The target is a glutaredoxin domain-containing protein from Actinomycetes.

Target sequence: MSDTPRPTVYGTGWCPDVARSRALLDRRGIAYDYVDVDADRAAAKRVYRLQRGTRRVPTIVLADGTVLVEPTDDELAAALDTRT

Starting minibinder sequence: NNGNEDEPFSDEALNREYARTMRLVERIVRREGVSAAEAGEAAIRFDDRVEAGGMTRRAIRRAARRFFREARRLGVSEASIALLRREIRRFLAQ

Structure prediction before any mutation:
Amino acid sequence: MSDTPRPTVYGTGWCPDVARSRALLDRRGIAYDYVDVDADRAAAKRVYRLQRGTRRVPTIVLADGTVLVEPTDDELAAALDTRT
Amino acid sequence: NNGNEDEPFSDEALNREYARTMRLVERIVRREGVSAAEAGEAAIRFDDRVEAGGMTRRAIRRAARRFFREARRLGVSEASIALLRREIRRFLAQ
């Protein structure tokens, strides 16, 4: 198991925006955990609380706890750059 | 016999049903303009009560009655409550 904090991506398998954000992380060589909210209701409940009543995906929680909801590639890249 | 009412559903079955219920709740929130945060918390409490009750048909029916009362307090229409009830009944019929 990795002891290093890393991003968590909450998503569904059918969402192109989730795939796009994952591809950006992959291109950057950033390891992340992926959680399918349709397969894990505990995670789905957690996302709902984070978003104060929606479950928009992708939701990306960075290692420092920053929460990005449906970020653009530019927003995700900018958030990652300030933490490198 | 009576074991059906007290036989727990699997986590996999409840995961799928929770996802379906939340999609319906999100539609209701958009259509009726009720508080997304409060409707979401009511749905979370519904699932929490199901888990605490042993994930059985009996627990789901008991939790559903509370869920519908909470939805009414939030201003959810009876038509939308009927949609939620129908989905829960469909799940329980399997």

All structures and binding changes described here are computed predictions, not measurements.

The first variant changes binder Asp47 to Ser. In the starting design this helix 2 aspartate lies against target Arg41 and Lys45 and forms salt bridges with them. The verdict is a predicted improvement in binding. Ser47 gives up the salt bridges and hydrogen bonds to target Lys45 instead. Binder Asp48 and Glu51 already supply negative charge nearby, so a small, neutral side chain may ease the crowding of acids while keeping a polar contact. Ser47 is carried forward, and this variant becomes the parent, the design against which new mutations are judged.

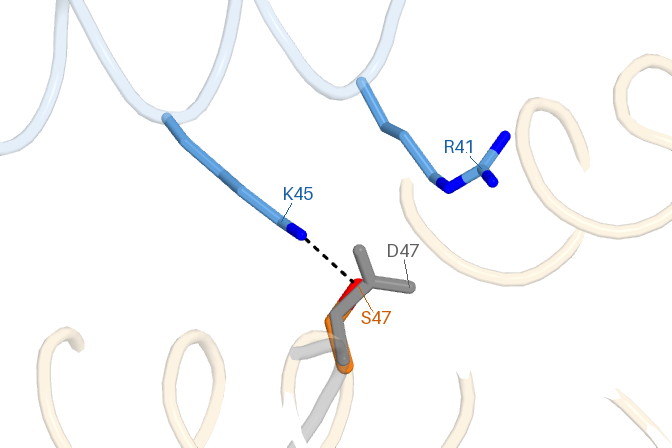
Binder Asp47 to Ser beside target Arg41 and Lys45, with the old side chain in gray, the new one in orange and the target's residues in blue. Throughout, dashed lines are the polar contacts of just the one model drawn; the description keeps to bonds found in a majority of the models.

Next, the binder takes Tyr18 to Phe, Ile44 to Phe and Met55 to Lys. Tyr18, on helix 1, rests against target Arg41, Ala44 and Lys45. Ile44, on helix 2, meets target Lys45, Tyr48 and Arg49, while the loop residue Met55 only grazes target Arg41. This combination is predicted to bind far more loosely than the parent. No reliable bound structure emerges, so there are no new contacts to inspect, and this variant alone cannot assign the loss to any one mutation.

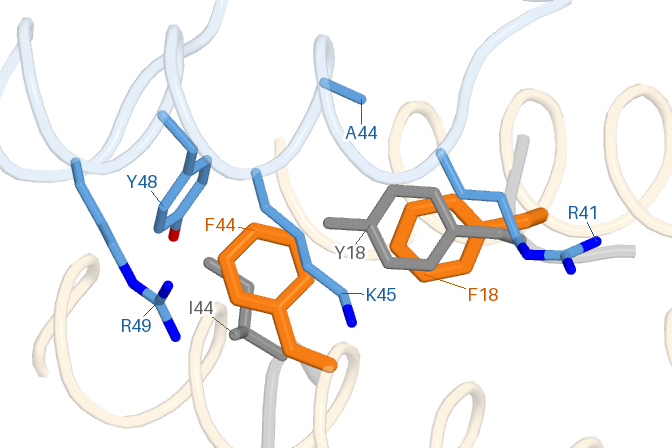
Binder Ile44 to Phe and Tyr18 to Phe, with target Arg41, Ala44, Lys45, Tyr48 and Arg49.

Another variant combines binder Asp11 to Asn, Leu14 to Phe and Asp48 to Pro. On helix 1, Asp11 holds target Arg41 through a salt bridge and a backbone hydrogen bond, and Leu14 leans on the same arginine. Asp48 pairs with target Lys45. Put simply, the mutated binder is expected to stick far less tightly, and it has no dependable position on the target. Removing acids that face basic residues could be responsible, as could putting a proline into helix 2, but the effects are not separated.

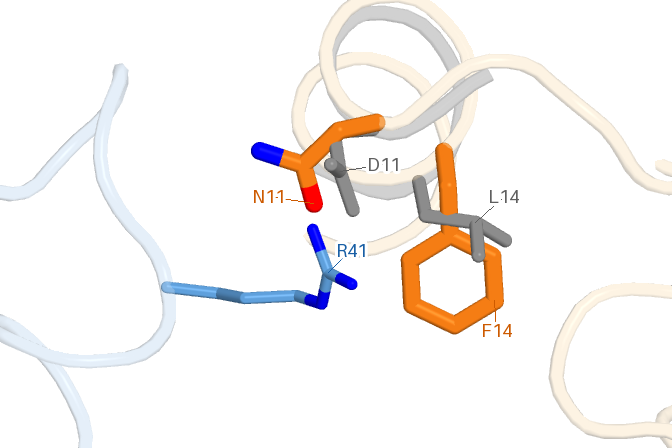
Binder Asp11 to Asn and Leu14 to Phe near target Arg41, with the variant laid onto the parent's pose.

Binder Ile44 to Phe now comes on its own, replacing the branched side chain that touches target Lys45, Tyr48 and Arg49. The computed consequence for complex formation is a large loss, with no trustworthy binding mode. This mutation is therefore enough to damage the current parent. Both residues are hydrophobic, which suggests a problem of shape: with its present neighbors, the ring may not settle where isoleucine does.

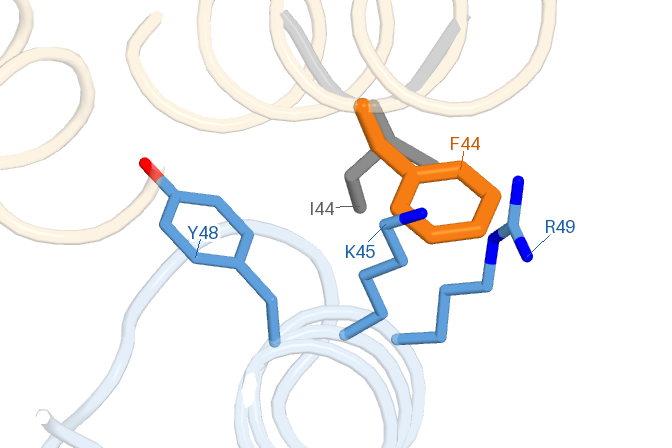
Binder Ile44 to Phe, overlaid on the parent's pose, with target Lys45, Tyr48 and Arg49.

At the same binder position, Ile44 to Lys swaps the nonpolar contact with target Lys45, Tyr48 and Arg49 for a flexible, charged side chain. It makes predicted binding much weaker, and the binder's placement is uncertain. A plausible reason is that the new positive charge would sit near the target's own lysine and arginine. The parent keeps Ile44.

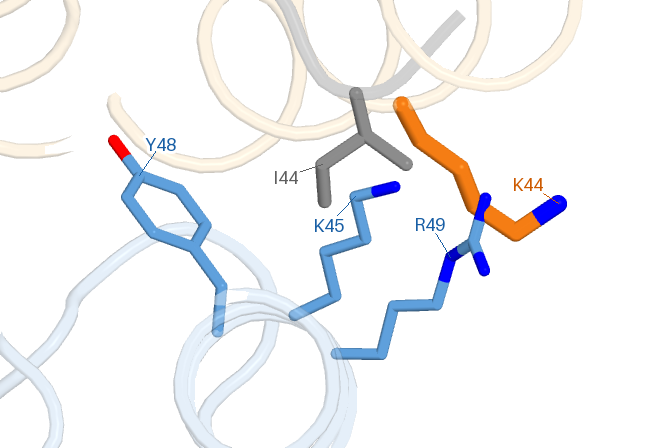
Binder Ile44 to Lys, overlaid on the parent's pose, with target Lys45, Tyr48 and Arg49.

The next variant carries binder Arg23 to Ala, Ser47 to Thr and Glu51 to Trp. Arg23, on helix 1, forms a salt bridge with target Asp38 but also sits near the like charge of target Arg55. Ser47 hydrogen bonds to target Lys45, and Glu51 on helix 2 bridges target Arg41 and Lys45. Owing to these mutations, the modelled complex weakens sharply and has no well-defined arrangement. Replacing a well-placed acid with a bulky ring is a reasonable suspect, though the other changes may contribute.

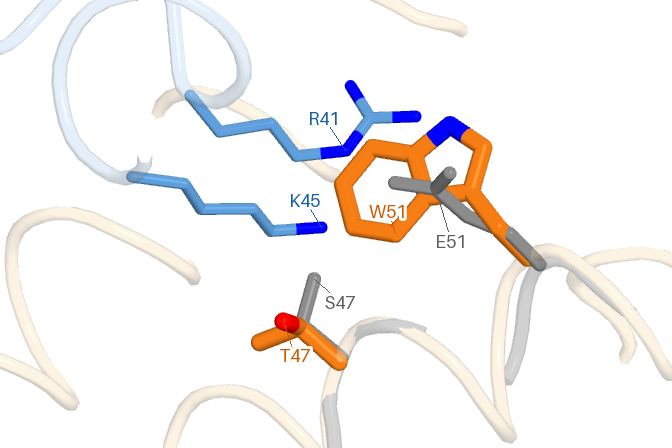
Binder Glu51 to Trp and Ser47 to Thr, laid onto the parent's pose beside target Arg41 and Lys45.

Binder Glu51 to Trp also appears with Asp11 to Tyr and Asn15 to Glu. Both original acids pair with target Arg41. Asn15, on helix 1, nestles against target Ala39, Asp40 and Arg41, hydrogen bonding to the backbone of Ala39 and Arg41 and to the arginine's side chain. The predicted verdict is a severely impaired binder, without a credible docked structure. Arg41 would lose its acidic partners, and glutamate cannot donate hydrogen bonds as asparagine does. Either could explain the result.

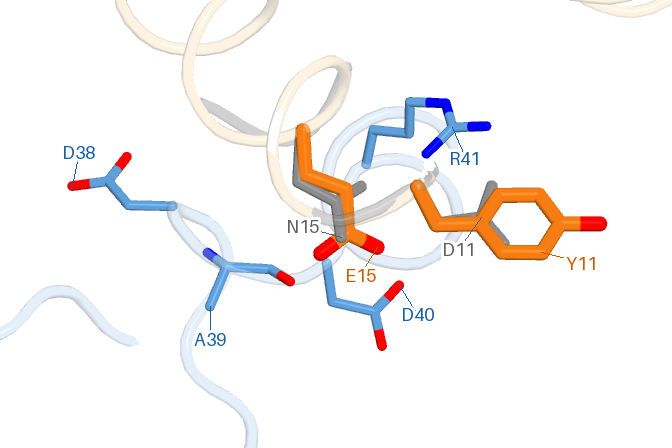
Binder Asn15 to Glu and Asp11 to Tyr, laid onto the parent's pose, with target Asp38, Ala39, Asp40 and Arg41.

Binder Asn15 to Leu, Ala19 to Lys and Ala36 to Val follow as a group. Asn15 makes the hydrogen bonds just described, whereas Ala19 on helix 1 only brushes target Asp38, and Ala36 on helix 2 lightly touches target Tyr48 and Gly53. This variant is predicted to hold the target far more loosely, and its contacts cannot be read reliably. Leucine is close to asparagine in size but has no polar group, so lost hydrogen bonds may matter. Crowding at either alanine position is also possible.

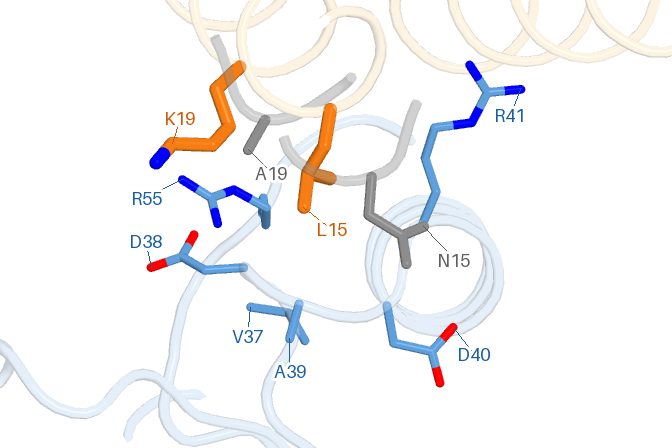
Binder Asn15 to Leu and Ala19 to Lys, with target Val37, Asp38, Ala39, Asp40, Arg41 and Arg55.

Binder Asp11 to Gln is a single mutation of the residue that offers target Arg41 a salt bridge and a backbone hydrogen bond. In plain terms, the prediction is that it sticks much less tightly, with no convincing bound arrangement. Glutamine is still polar, but it is longer and uncharged. The likely lesson is that a short acid matters here, which agrees with the losses in the variants containing Asn11 or Tyr11.

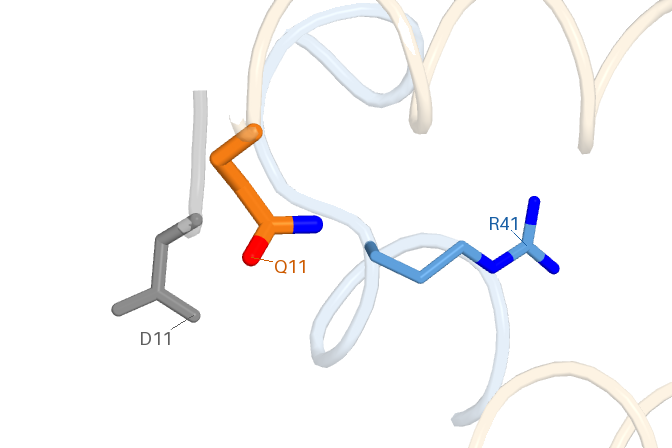
Binder Asp11 to Gln beside target Arg41.

Farther along helix 1, binder Met22 to Tyr replaces a side chain that lies against target Tyr48. For complex formation, the predicted result is a heavy loss, and the variant cannot be placed with confidence. Aromatic rings can stack well, but only with suitable room and geometry. Flexible methionine may adapt to the target's ring in a way that a rigid tyrosine cannot.

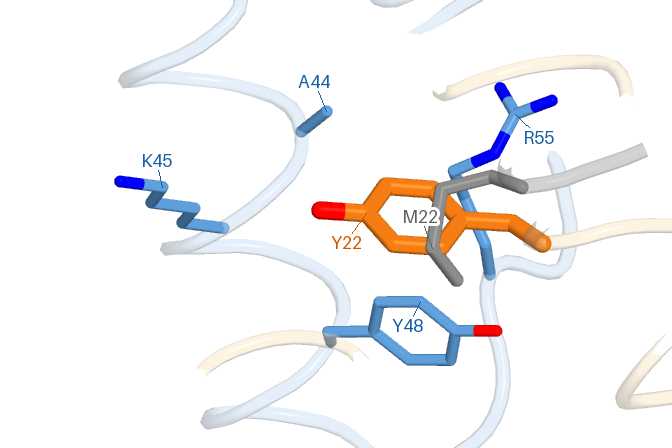
Binder Met22 to Tyr, with target Ala44, Lys45, Tyr48 and Arg55.

On helix 2, binder Gly40 to Val adds a side chain where the parent makes only glancing contact with target Tyr48. This makes predicted binding stronger. Val40 fits against target Tyr48 and Gly53, and nearby contacts shift. Binder Glu26 gains a hydrogen bond to Tyr48 and loses its salt bridge with target Arg55, while binder Ile44 no longer rests on Tyr48. Valine probably fills a space that glycine leaves open, and the new hydrogen bond may help too. The parent now carries Val40 as well as Ser47.

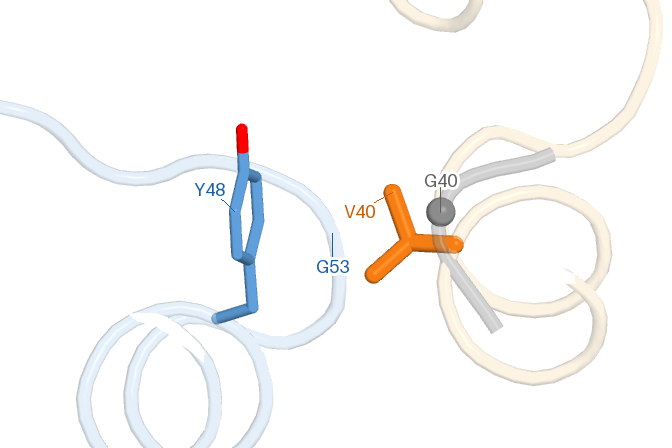
Binder Gly40 to Val beside target Tyr48 and Gly53.

This parent then receives Leu14 to Gly, Glu41 to Asp and Glu51 to Arg. Binder Leu14 touches target Arg41, binder Glu41 on helix 2 pairs with target Arg49, and binder Glu51 pairs with target Arg41 and Lys45. With these mutations, the computed complex weakens greatly and its geometry becomes unreliable. The charge reversal at position 51 could repel the target's basic residues. Glycine also removes a nonpolar contact and aspartate has a shorter reach, so the blame may be shared.

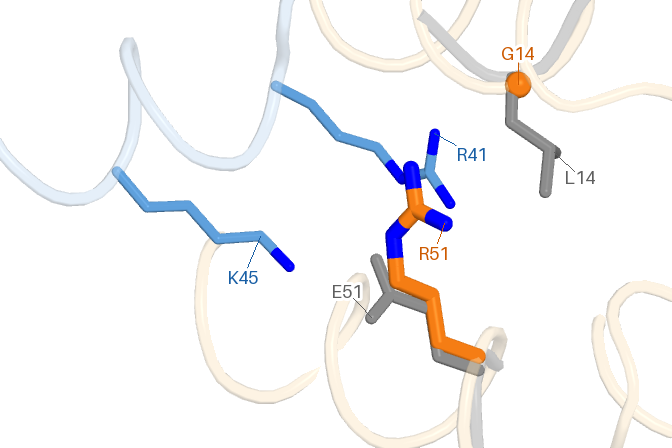
Binder Glu51 to Arg and Leu14 to Gly, laid onto the parent's pose, with target Arg41 and Lys45.

Binder Tyr18 to Phe and Met55 to Lys return, now with Leu74 to Ala. Tyr18 contacts target Arg41, Ala44 and Lys45, Met55 skims target Arg41, and Leu74 on helix 3 has no consistent target contact. The verdict is a binder predicted to be roughly equivalent to the parent. Phe18 keeps the same packing partners, suggesting that the ring matters more than the hydroxyl. Lys55 brings a positive charge near target Arg41 without an evident net cost in this combination. The parent stays as it is.

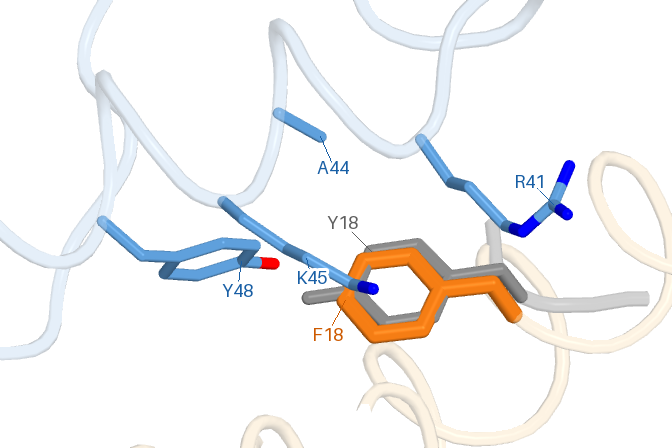
Binder Tyr18 to Phe, with target Arg41, Ala44, Lys45 and Tyr48.

Binder Asp6 to Asn neutralizes a loop residue that has no lasting contact with the target. The variant is expected to bind about as well as the parent. Asn6 does not engage the target either, which probably explains why this charge is dispensable when that of binder Asp11 appears not to be. The mutation is not retained.

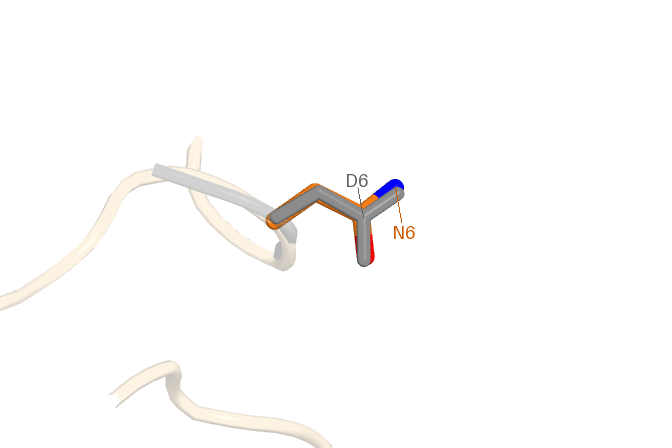
Binder Asp6 to Asn, with no target residue close enough to be drawn.

Binder Asn15 to Trp puts a large ring in place of the amide that hydrogen bonds to target Ala39 and Arg41 and touches Asp40. Put simply, the modelled binder sticks far less tightly. Trp15 hydrogen bonds to the backbone of target Asp38 and lies against target Arg41, Ala44 and Arg55. Binder Glu26 also picks up target Thr54, and binder Val40 reaches target Arg52.

However, target Arg41 loses its backbone hydrogen bond with binder Asp11 and its packing with binder Leu14, and binder Tyr18 comes away from target Ala44. The ring seems to displace helix 1, and the new contacts apparently do not make up for that.

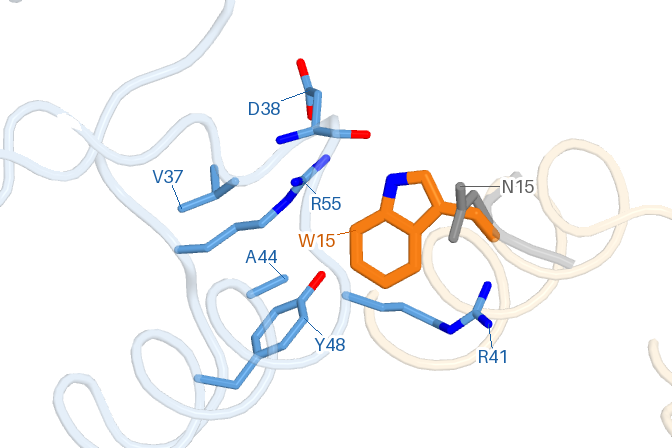
Binder Asn15 to Trp, with the parent laid onto the new pose and target Val37, Asp38, Arg41, Ala44, Tyr48 and Arg55 drawn.

Another variant brings together binder Tyr18 to Phe, Ala42 to Val and Ile44 to Phe. Tyr18 rests on target Arg41, Ala44 and Lys45, Ala42 on helix 2 makes no regular target contact, and Ile44 now touches only target Lys45 and Arg49. The predicted consequence for complex formation is a gain, and all three mutations are kept. Phe18 preserves the tyrosine's contacts, and Val42 stays out of the interface. Phe44 reaches target Tyr48 as well as Lys45 and Arg49, and binder Ala36 settles against target Gly53.

Phe44 is very damaging on its own in the Gly40 parent, so its effect depends on context. Val40 may rearrange the packing around target Tyr48 enough to suit the ring, but Val42 or Phe18 could also contribute, and no variant isolates the source of the gain.

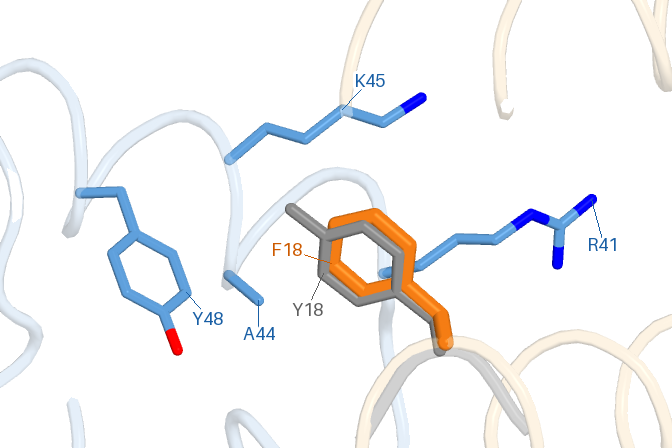
Binder Tyr18 to Phe beside target Arg41, Ala44, Lys45 and Tyr48.

That variant is the best design overall, combining Tyr18 to Phe, Gly40 to Val, Ala42 to Val, Ile44 to Phe and Asp47 to Ser. It is predicted to bind far better than the starting design, and its interface is modelled with confidence.

Final sequence: NNGNEDEPFSDEALNREFARTMRLVERIVRREGVSAAEAVEVAFRFSDRVEAGGMTRRAIRRAARRFFREARRLGVSEASIALLRREIRRFLAQ

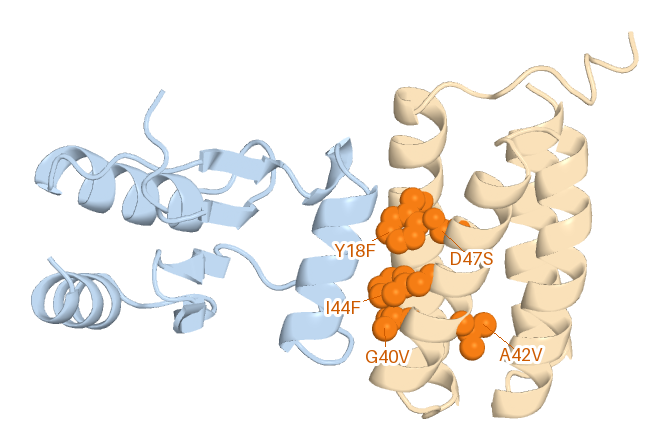
The whole final complex, with the target in pale blue, the binder in pale orange and the side chains that differ from the start as orange spheres.

For this target, the predictions favor a binder that meets the exposed basic residues with well-placed acids: Asp11 for target Arg41, Asp48 for target Lys45, Glu51 for both, and Glu41 for target Arg49. More acid is not always preferred, since binder position 47 does better with serine. Around target Arg41, the favored arrangement also includes the compact amide of binder Asn15, nonpolar Leu14 and an aromatic ring, Tyr or Phe, at position 18.

Around target Tyr48, the predictions favor fitted hydrophobic packing from binder Met22 and Val40, alongside a hydrogen bond from Glu26. Binder position 44 suits a hydrophobic residue, with Phe favored only in the company of Val40, Val42 and Phe18. They argue against neutralizing Asp11, or placing Trp at 15, Tyr at 22 or Lys at 44. Less directly, because the evidence comes from combined mutations, they also discourage replacing Glu51 or putting proline or glycine at contact positions in the binding helices.